Researcher: The target is a Crp/Fnr family transcriptional regulator from Gammaproteobacteria.

Target sequence: MDAFDQLRKIFSALSGDDRNALLRYATFLHHDGDGVKSGEVVEAAAKENPQGLLRPKNERVVMAIRRLSETYPMLNHDKLLKQSADLMSAHLVSGREAAEVIDELEEIFQSHYQIYIDE

Starting nanobody, numbered sequentially: QVQLQESGGGLVQPGGSLRLSCAASGRSISRYAVSWFRQAPGKEREFVATAFRLSGRTFYADSVQGRFTVSRDNAKNTVYLQMNSLKPEDTAVYYCAIGTGIRDPSDYHYWGQGTQVTVSS

Computed backbone of the complex, before any changes:
């Protein structure tokens, strides 16, 4: 099954609200953010701090990815997109629990931030 | 820049136990999720275990689940891998690593030198 077919199957299995969230995230990646307040990358001369966004109760994985992207606007989104898509697939296709997947997403974003700070 | 050094490897009989240490210097280990990988001769480096810093969750490869335990001691700037019920298949060079992923070695930026674990009669 090619990647487009898998994406189509994932999208058709989502609720209407989650479909909308996925489309908004894809639009953000394509057109450089649509509501991320501090999402623009400032010059590499100064290190940015994470935004102080709190993790909601009963958060859905798609919304966690958006929140983490807003929390860490300074990070390179290409690598994070791949890692986030793999974890989304683990949740939606392989049935991993949302809370576990979100914990893993948070660790991955924080790890990218730590490497950003170290460099 | 963080530097990592593994220790505690050696020769052990099947069914035995070893505890590996990953000592960090240059930076506090509390800043990182640290993962263990291993590489047997002629094989690719494979994921063994990780301990998250934020949630406290641990993840293990299926082949070591229930036998290995990862832990951390931030005061000693060290991460441990307790290996119990060792099998000949566990023979490998064991590495600790820090990076931006969980299970894929290509996502890791800082690696130790490795410590040899040999399980045989």
């Amino acid at each position: 099954m090619d990647a487009f077919d898998q994406l189509r199957k994932i999208f058709s299995a989502l609720s209407g609200d989650d479909r909308n969230a996925l489309l908004r995230y894809a639009t953000f990646l394509h057109h450089d953010g649509d509501g991320v307040k501090s999402g623009e990358v400032v010059e590499a001369a100064a290190k940015e701090n994470p935004q102080g966004l709190l993790r909601p109760k009963n958060e859905r994985v798609v919304m966690a990815i958006r929140r983490l992207s807003e929390t860490y606007p300074m990070l390179n989104h290409d690598k994070l997109l791949k890692q986030s898509a793999d974890l989304m697939s683990a949740h939606l296709v392989s049935g991993r629990e949302a809370a576990e997947v979100i914990d893993e997403l948070e660790e991955i974003f924080q790890s990218h931030y730590q490497i950003y700070i170290d460099e | 820049q963080v530097q990592l050094q593994e220790s505690g490897g050696g020769l052990v009989q099947p069914g035995g136990s070893l505890r590996l240490s990953c000592a960090a210097s240059g930076r506090s280990i509390s800043r990182y999720a640290v993962s263990w990988f291993r590489q047997a001769p002629g094989k690719e480096r494979e994921f063994v275990a990780t301990a998250f810093r934020l949630s406290g969750r641990t993840f293990y490869a299926d082949s070591v689940q229930g036998r290995f335990t990862v832990s951390r001691d931030n005061a000693k700037n060290t991460v441990y891998l307790q290996m119990n019920s060792l099998k000949p298949e566990d023979t490998a060079v064991y590495y600790c690593a820090i990076g931006t992923g969980i299970r894929d070695p290509s996502d890791y930026h800082y690696w130790g030198q490795g410590t040899q674990v040999t399980v045989s009669s």

Modeller: All structures and outcomes here are computed rather than measured, with each design judged at its predicted interface.

Researcher: What does L54Y do in the binder's CDR2?

Modeller: It ranks worse than the starting design, which remains the template for further substitutions. Leucine lies against the target's E106 and Q110, and its backbone hydrogen-bonds to E107. Tyrosine keeps only Q110, while the binder's S55 and R57 lose contact with D103 and E100, respectively. The ring probably keeps the loop from sitting close to the helix.

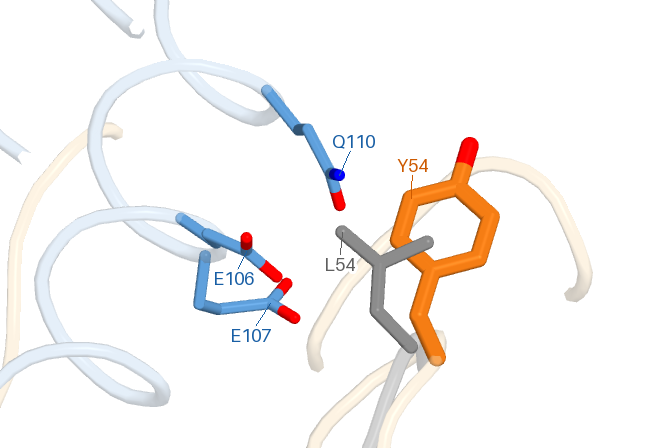
L54Y beside target E106, E107 and Q110, with the old side chain gray, the new one orange and target residues blue. These views use one predicted model apiece and draw its polar contacts as dashes; the text follows the consensus of the predictions, so the two can differ.

Researcher: How about F52L in CDR2 with I102T in CDR3?

Modeller: The pair is predicted to be tolerated, with no real gain, so the template stays. Leucine covers the same target residues as phenylalanine, D103, E104 and E107, suggesting that the ring is dispensable. The smaller, polar T102 keeps the target's I108 and trades E104 for Q83.

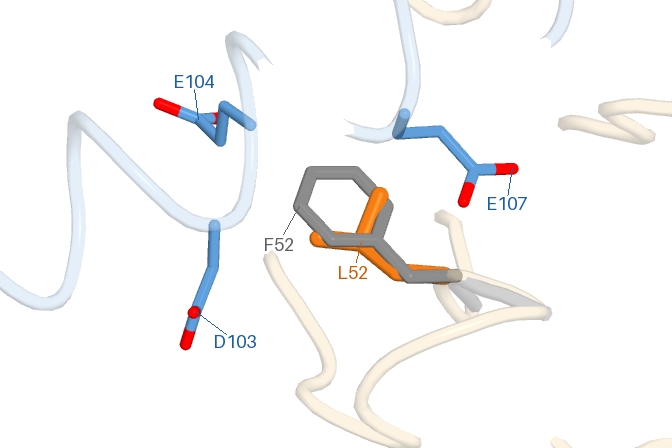
F52L near target D103, E104 and E107, with the old binder laid onto the new pose.

Researcher: And R31N in CDR1 together with L54F?

Modeller: That is inferior by the score and is dropped. Asparagine meets the target's Q114 as arginine does, but F54 has no consistent contact, and the backbone hydrogen bonds from binder positions 53 and 54 to E107 disappear. Given the tyrosine result, I suspect the ring, though the pair doesn't isolate it.

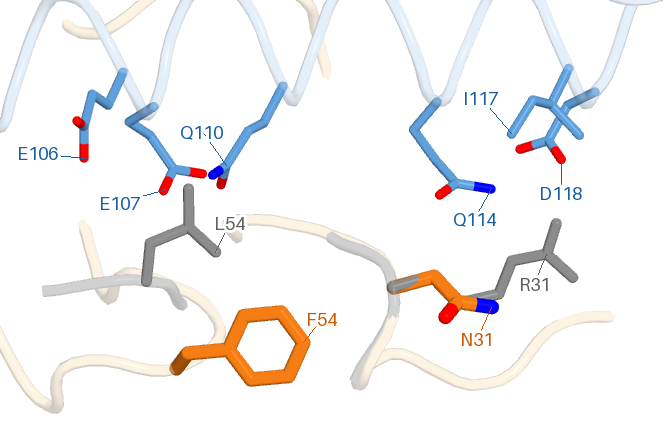
L54F and R31N with target E106, E107, Q110, Q114, I117 and D118.

Researcher: What happens with Y32W in CDR1?

Modeller: It ranks worse. Tyrosine rests against the target's Q114 and D118 and hydrogen-bonds to D118. Tryptophan also reaches I115 but loses that bond, and the binder's R27 and Y110 give up close contact with D118 and I115, respectively. The larger ring may gain its surface at its neighbours' expense.

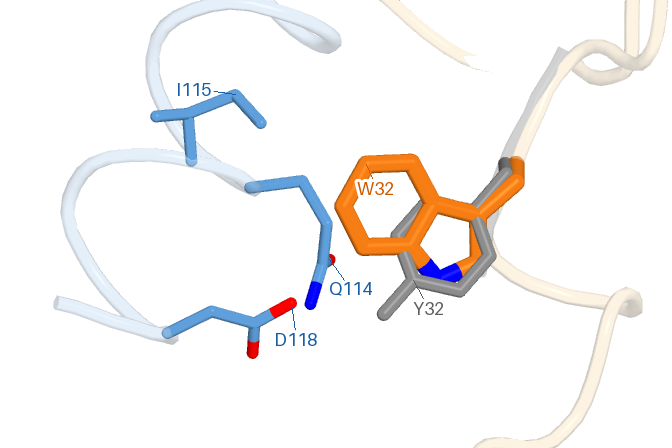
Y32W beside target Q114, I115 and D118.

Researcher: The next round is T100V, in CDR3.

Modeller: The ranking is essentially unchanged, and threonine stays. Valine has nearly the same shape, keeps the backbone hydrogen bond to the target's Q83 and the contacts with H112 and I115, and adds S111. The threonine hydroxyl therefore seems unnecessary.

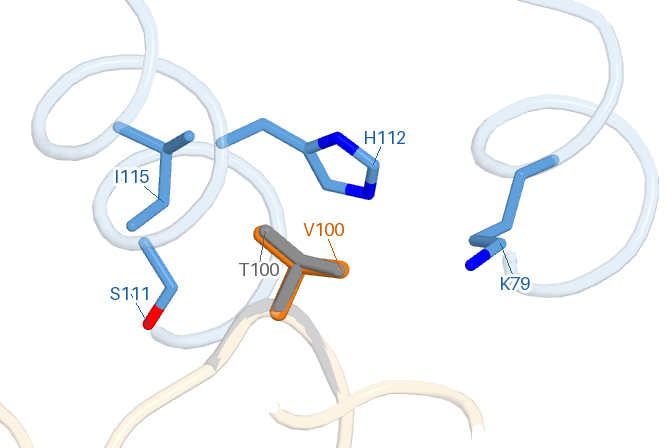
T100V near target K79, S111, H112 and I115, with the old binder laid onto the new pose.

Researcher: And T100L?

Modeller: Leucine is predicted to be damaging. It makes the same contacts as valine, but the binder's H109 and Y110 both come away from the target's I115. I infer that a short, branched side chain fits here, while a longer one displaces nearby parts of CDR3.

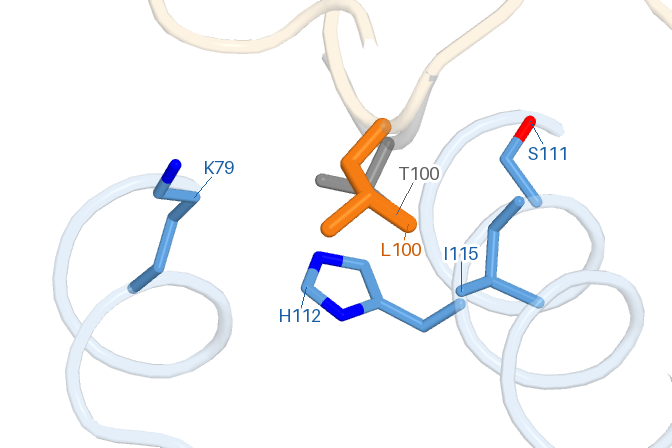
T100L near target K79, S111, H112 and I115.

Researcher: What about F52Y with Y110F in CDR3?

Modeller: Together they rank worse. The hydroxyl added at 52 hydrogen-bonds to the target's E104, but contact with D103 is lost. F110 only grazes the target's I115, which the tyrosine rests against, and the binder's H109 leaves it too. Either substitution could be responsible.

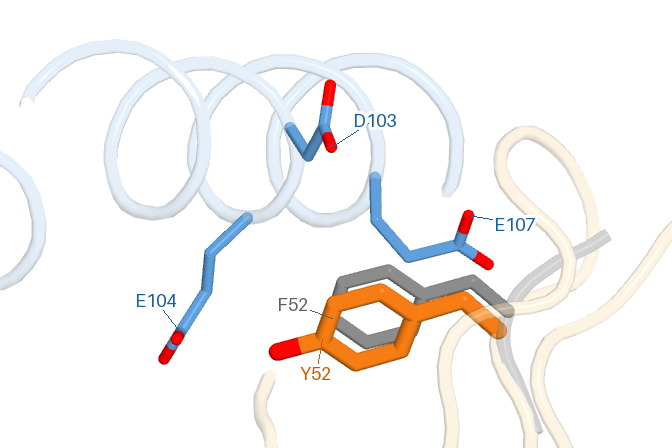
F52Y beside target D103, E104 and E107.

Researcher: Suppose R53Q in CDR2 is combined with G99T in CDR3.

Modeller: The result is inferior by the score. Arginine forms a salt bridge with the target's E107, hydrogen-bonds to S111 and lies along Q110. Glutamine retains only the backbone bond to E107. Position 99 hardly reaches S111 either way, but replacing glycine can restrict a loop, so I can't separate the two effects.

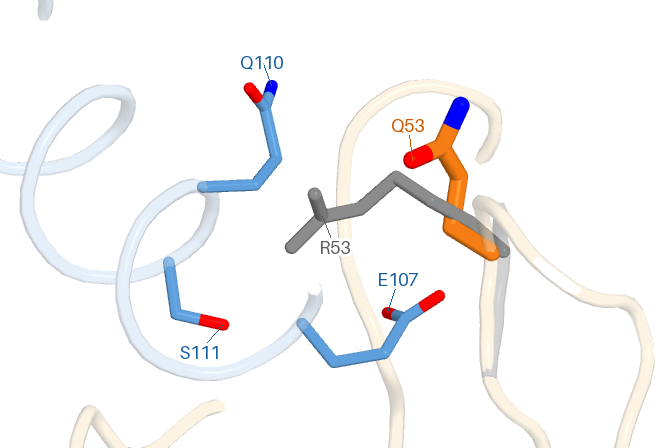
R53Q with target E107, Q110 and S111.

Researcher: How do S55W in CDR2 and D107F in CDR3 fare?

Modeller: They rank far worse, and the complex cannot be modelled reliably. In the template, the binder's small S55 sits against D103, while its D107 forms a salt bridge with the target's K79 and a hydrogen bond with Q83. Phenylalanine can supply neither, and tryptophan may be too large, but both explanations are inferences.

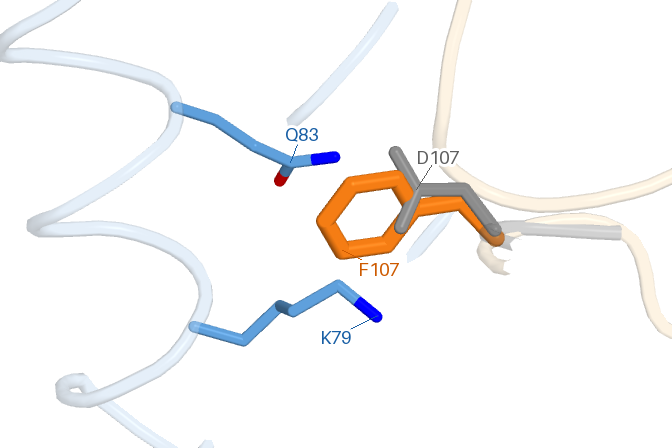
D107F near target K79 and Q83, with the variant laid onto the earlier design's pose.

Researcher: What about L54I with S106A in CDR3?

Modeller: These are predicted to be tolerated, about level with the template, and are not kept. Isoleucine preserves the backbone bond to the target's E107 and the contact with Q110, though not E106. Binder position 106 only brushes K79 as serine or alanine.

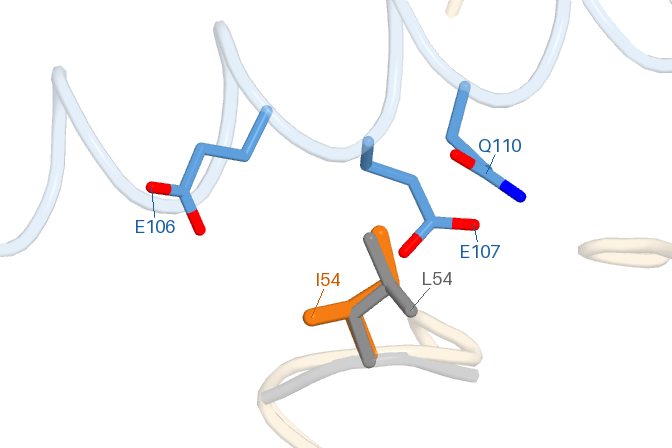
L54I beside target E106, E107 and Q110.

Researcher: And G99H with D107Q, both in CDR3?

Modeller: The combination is predicted to be severely damaging, and no trustworthy binding arrangement emerges. Glutamine could still hydrogen-bond but lacks the charge to pair with the target's K79. Histidine adds a ring where glycine only skims S111. Either change might unsettle the loop.

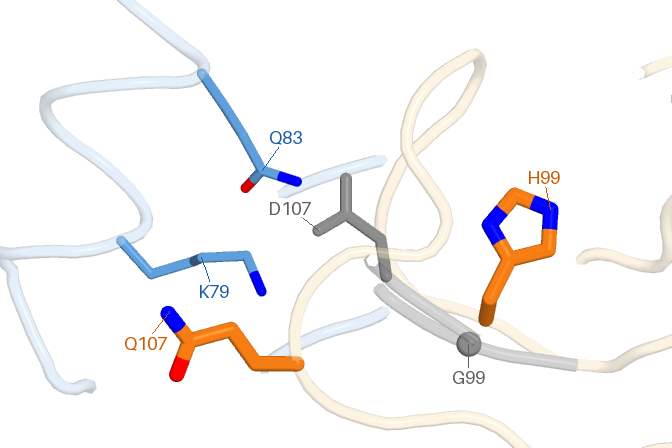
D107Q and G99H near target K79 and Q83, with the variant laid onto the earlier design's pose.

Researcher: What does F52L do alongside R53T?

Modeller: This pair ranks better and becomes the template. Leucine again covers the target's D103, E104 and E107. Threonine gives up the salt bridge but hydrogen-bonds to E107 through both side chain and backbone. The binder's R31 gains a backbone bond to Q110, and R27 bonds to the backbone of D118, although H109 and Y110 leave I115. A shorter residue at 53 may let CDR1 settle closer, but neither substitution is tested alone.

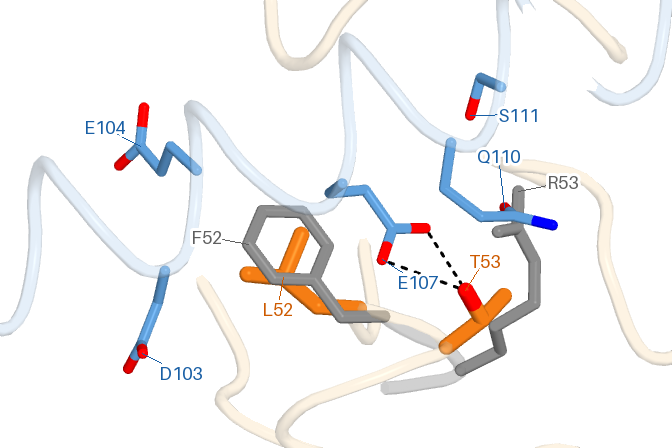
R53T and F52L with target D103, E104, E107, Q110 and S111.

Researcher: On that template, what about Y32L with L54I?

Modeller: The design is superior by the score, so both are carried forward. L32 keeps the target's Q114 while losing the hydrogen bond to D118, and the binder's R27 shifts its hydrogen bonding from D118 to Q114. I54 reproduces leucine's contacts with E106, E107 and Q110. The rearrangement in CDR1 is a plausible cause, though the credit belongs to the pair.

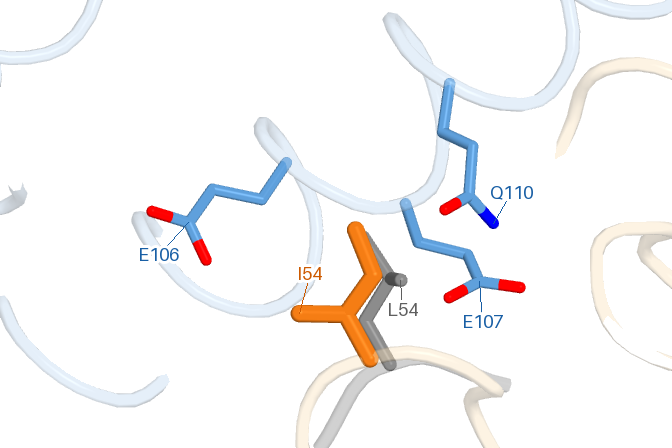
L54I with target E106, E107 and Q110.

Researcher: How does R31N do by itself?

Modeller: It makes no appreciable difference, and arginine stays. Both residues touch the target's Q110 and Q114 and bond to Q110 through the backbone, so the positive charge appears unimportant. That also fits L54F being the costly half of the earlier pair.

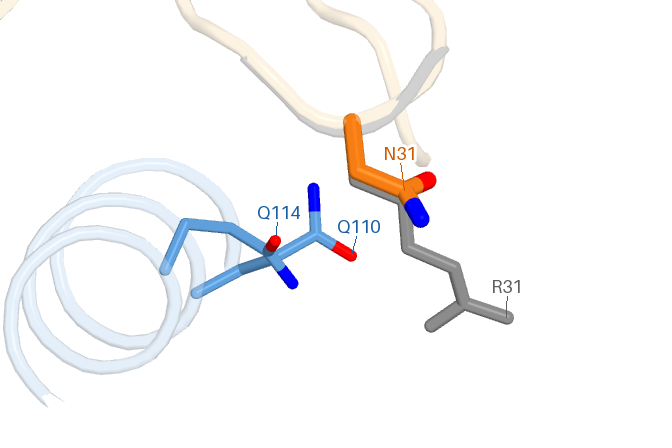
R31N beside target Q110 and Q114.

Researcher: What follows from G99H with G101F in CDR3?

Modeller: They rank far worse. H99 scarcely reaches the target's S111. F101 presses against Q83, L87 and I108, where glycine has little contact, but the binder's T100 loses S111 and I102 loses E107 and I108. The loop may need the space or flexibility its glycines provide. Every variant replacing G99 ranks worse, although each carries another substitution.

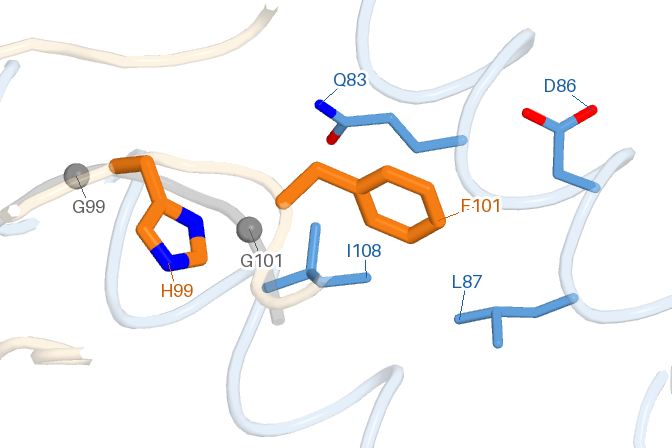
G101F and G99H with target Q83, D86, L87 and I108.

Researcher: And Y108L, also in CDR3?

Modeller: It is predicted to be advantageous and joins the template. Neither residue contacts the target consistently, so direct contacts don't explain the gain. Elsewhere, the binder's A33 gains a backbone bond to E107, R27 bonds to the backbone of Q114, and L32 reaches S111, while L52, T100 and I102 lose some contact. An indirect change in loop position is possible.

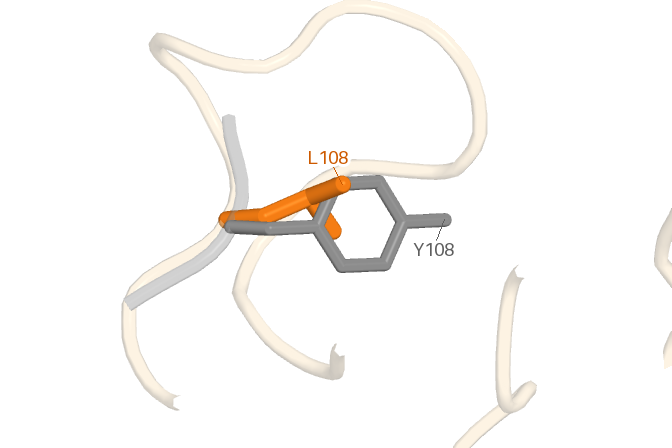
Y108L, with no target residue close enough to be drawn.

Researcher: What about L52K and I54R in CDR2?

Modeller: They are predicted to be strongly damaging, and the template stands. K52 forms a salt bridge with the target's D103, but R54 loses isoleucine's contacts with E106 and Q110. The binder's R31 also leaves Q110, and R27 loses its bond to the backbone of Q114. Positive charge looks suited to this acidic helix, yet these long side chains seem to spoil the close fit.

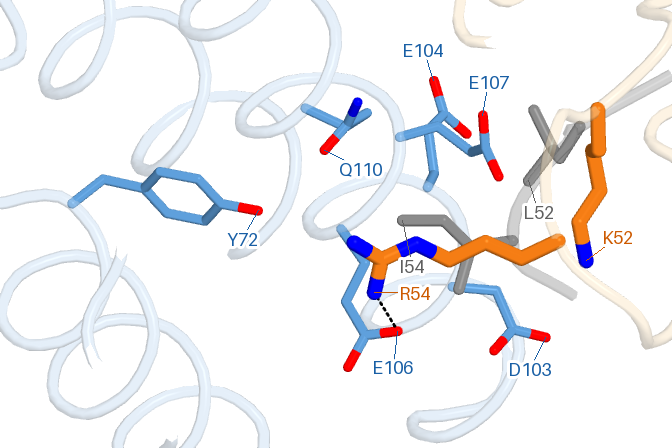
I54R and L52K with target Y72, D103, E104, E106, E107 and Q110.

Researcher: Which design comes out best overall?

Modeller: The one carrying Y32L, F52L, R53T, L54I and Y108L. It ranks far better than the start and has a confidently predicted interface.

Its sequence is: QVQLQESGGGLVQPGGSLRLSCAASGRSISRLAVSWFRQAPGKEREFVATALTISGRTFYADSVQGRFTVSRDNAKNTVYLQMNSLKPEDTAVYYCAIGTGIRDPSDLHYWGQGTQVTVSS

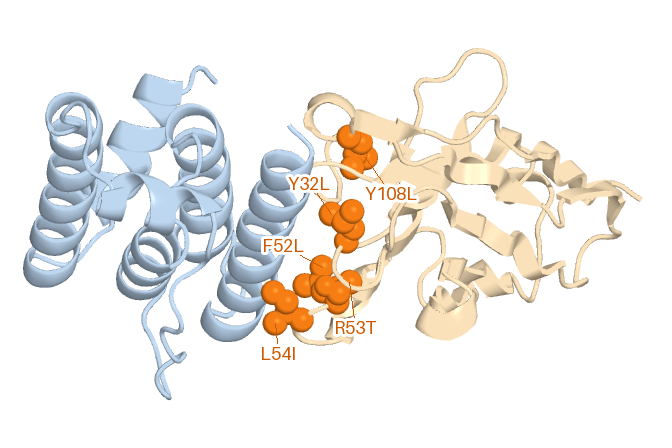
The final complex, with the target pale blue, the binder pale orange and side chains differing from the start as orange spheres.

Researcher: So what does this target want from a binder?

Modeller: The predictions favor a close fit along the target's acidic helix, centred on E107. That residue takes hydrogen bonds from the backbones of binder A33, T53 and I54 and from the T53 hydroxyl. The favored side chains are aliphatic at 32, 52 and 54, short and polar at 53, and small and branched at 100, against the target's H112 and I115. Position 31 bonds to Q110 through its backbone and accepts arginine or asparagine, while leucine is preferred to tyrosine at 108, apparently indirectly.

Salt bridges surround this core: binder R27 with D118, R57 with D103, R103 with E104, and D107 with K79. None is tested in isolation, but both variants replacing the binder's D107 rank far worse, so an acid there is the safer choice.

The predictions argue against rings at 54, tryptophan at 32, leucine at 100, and long basic residues at 52 and 54 together. With less certainty, they also favor keeping S55 small and leaving the glycines at 99 and 101 in place.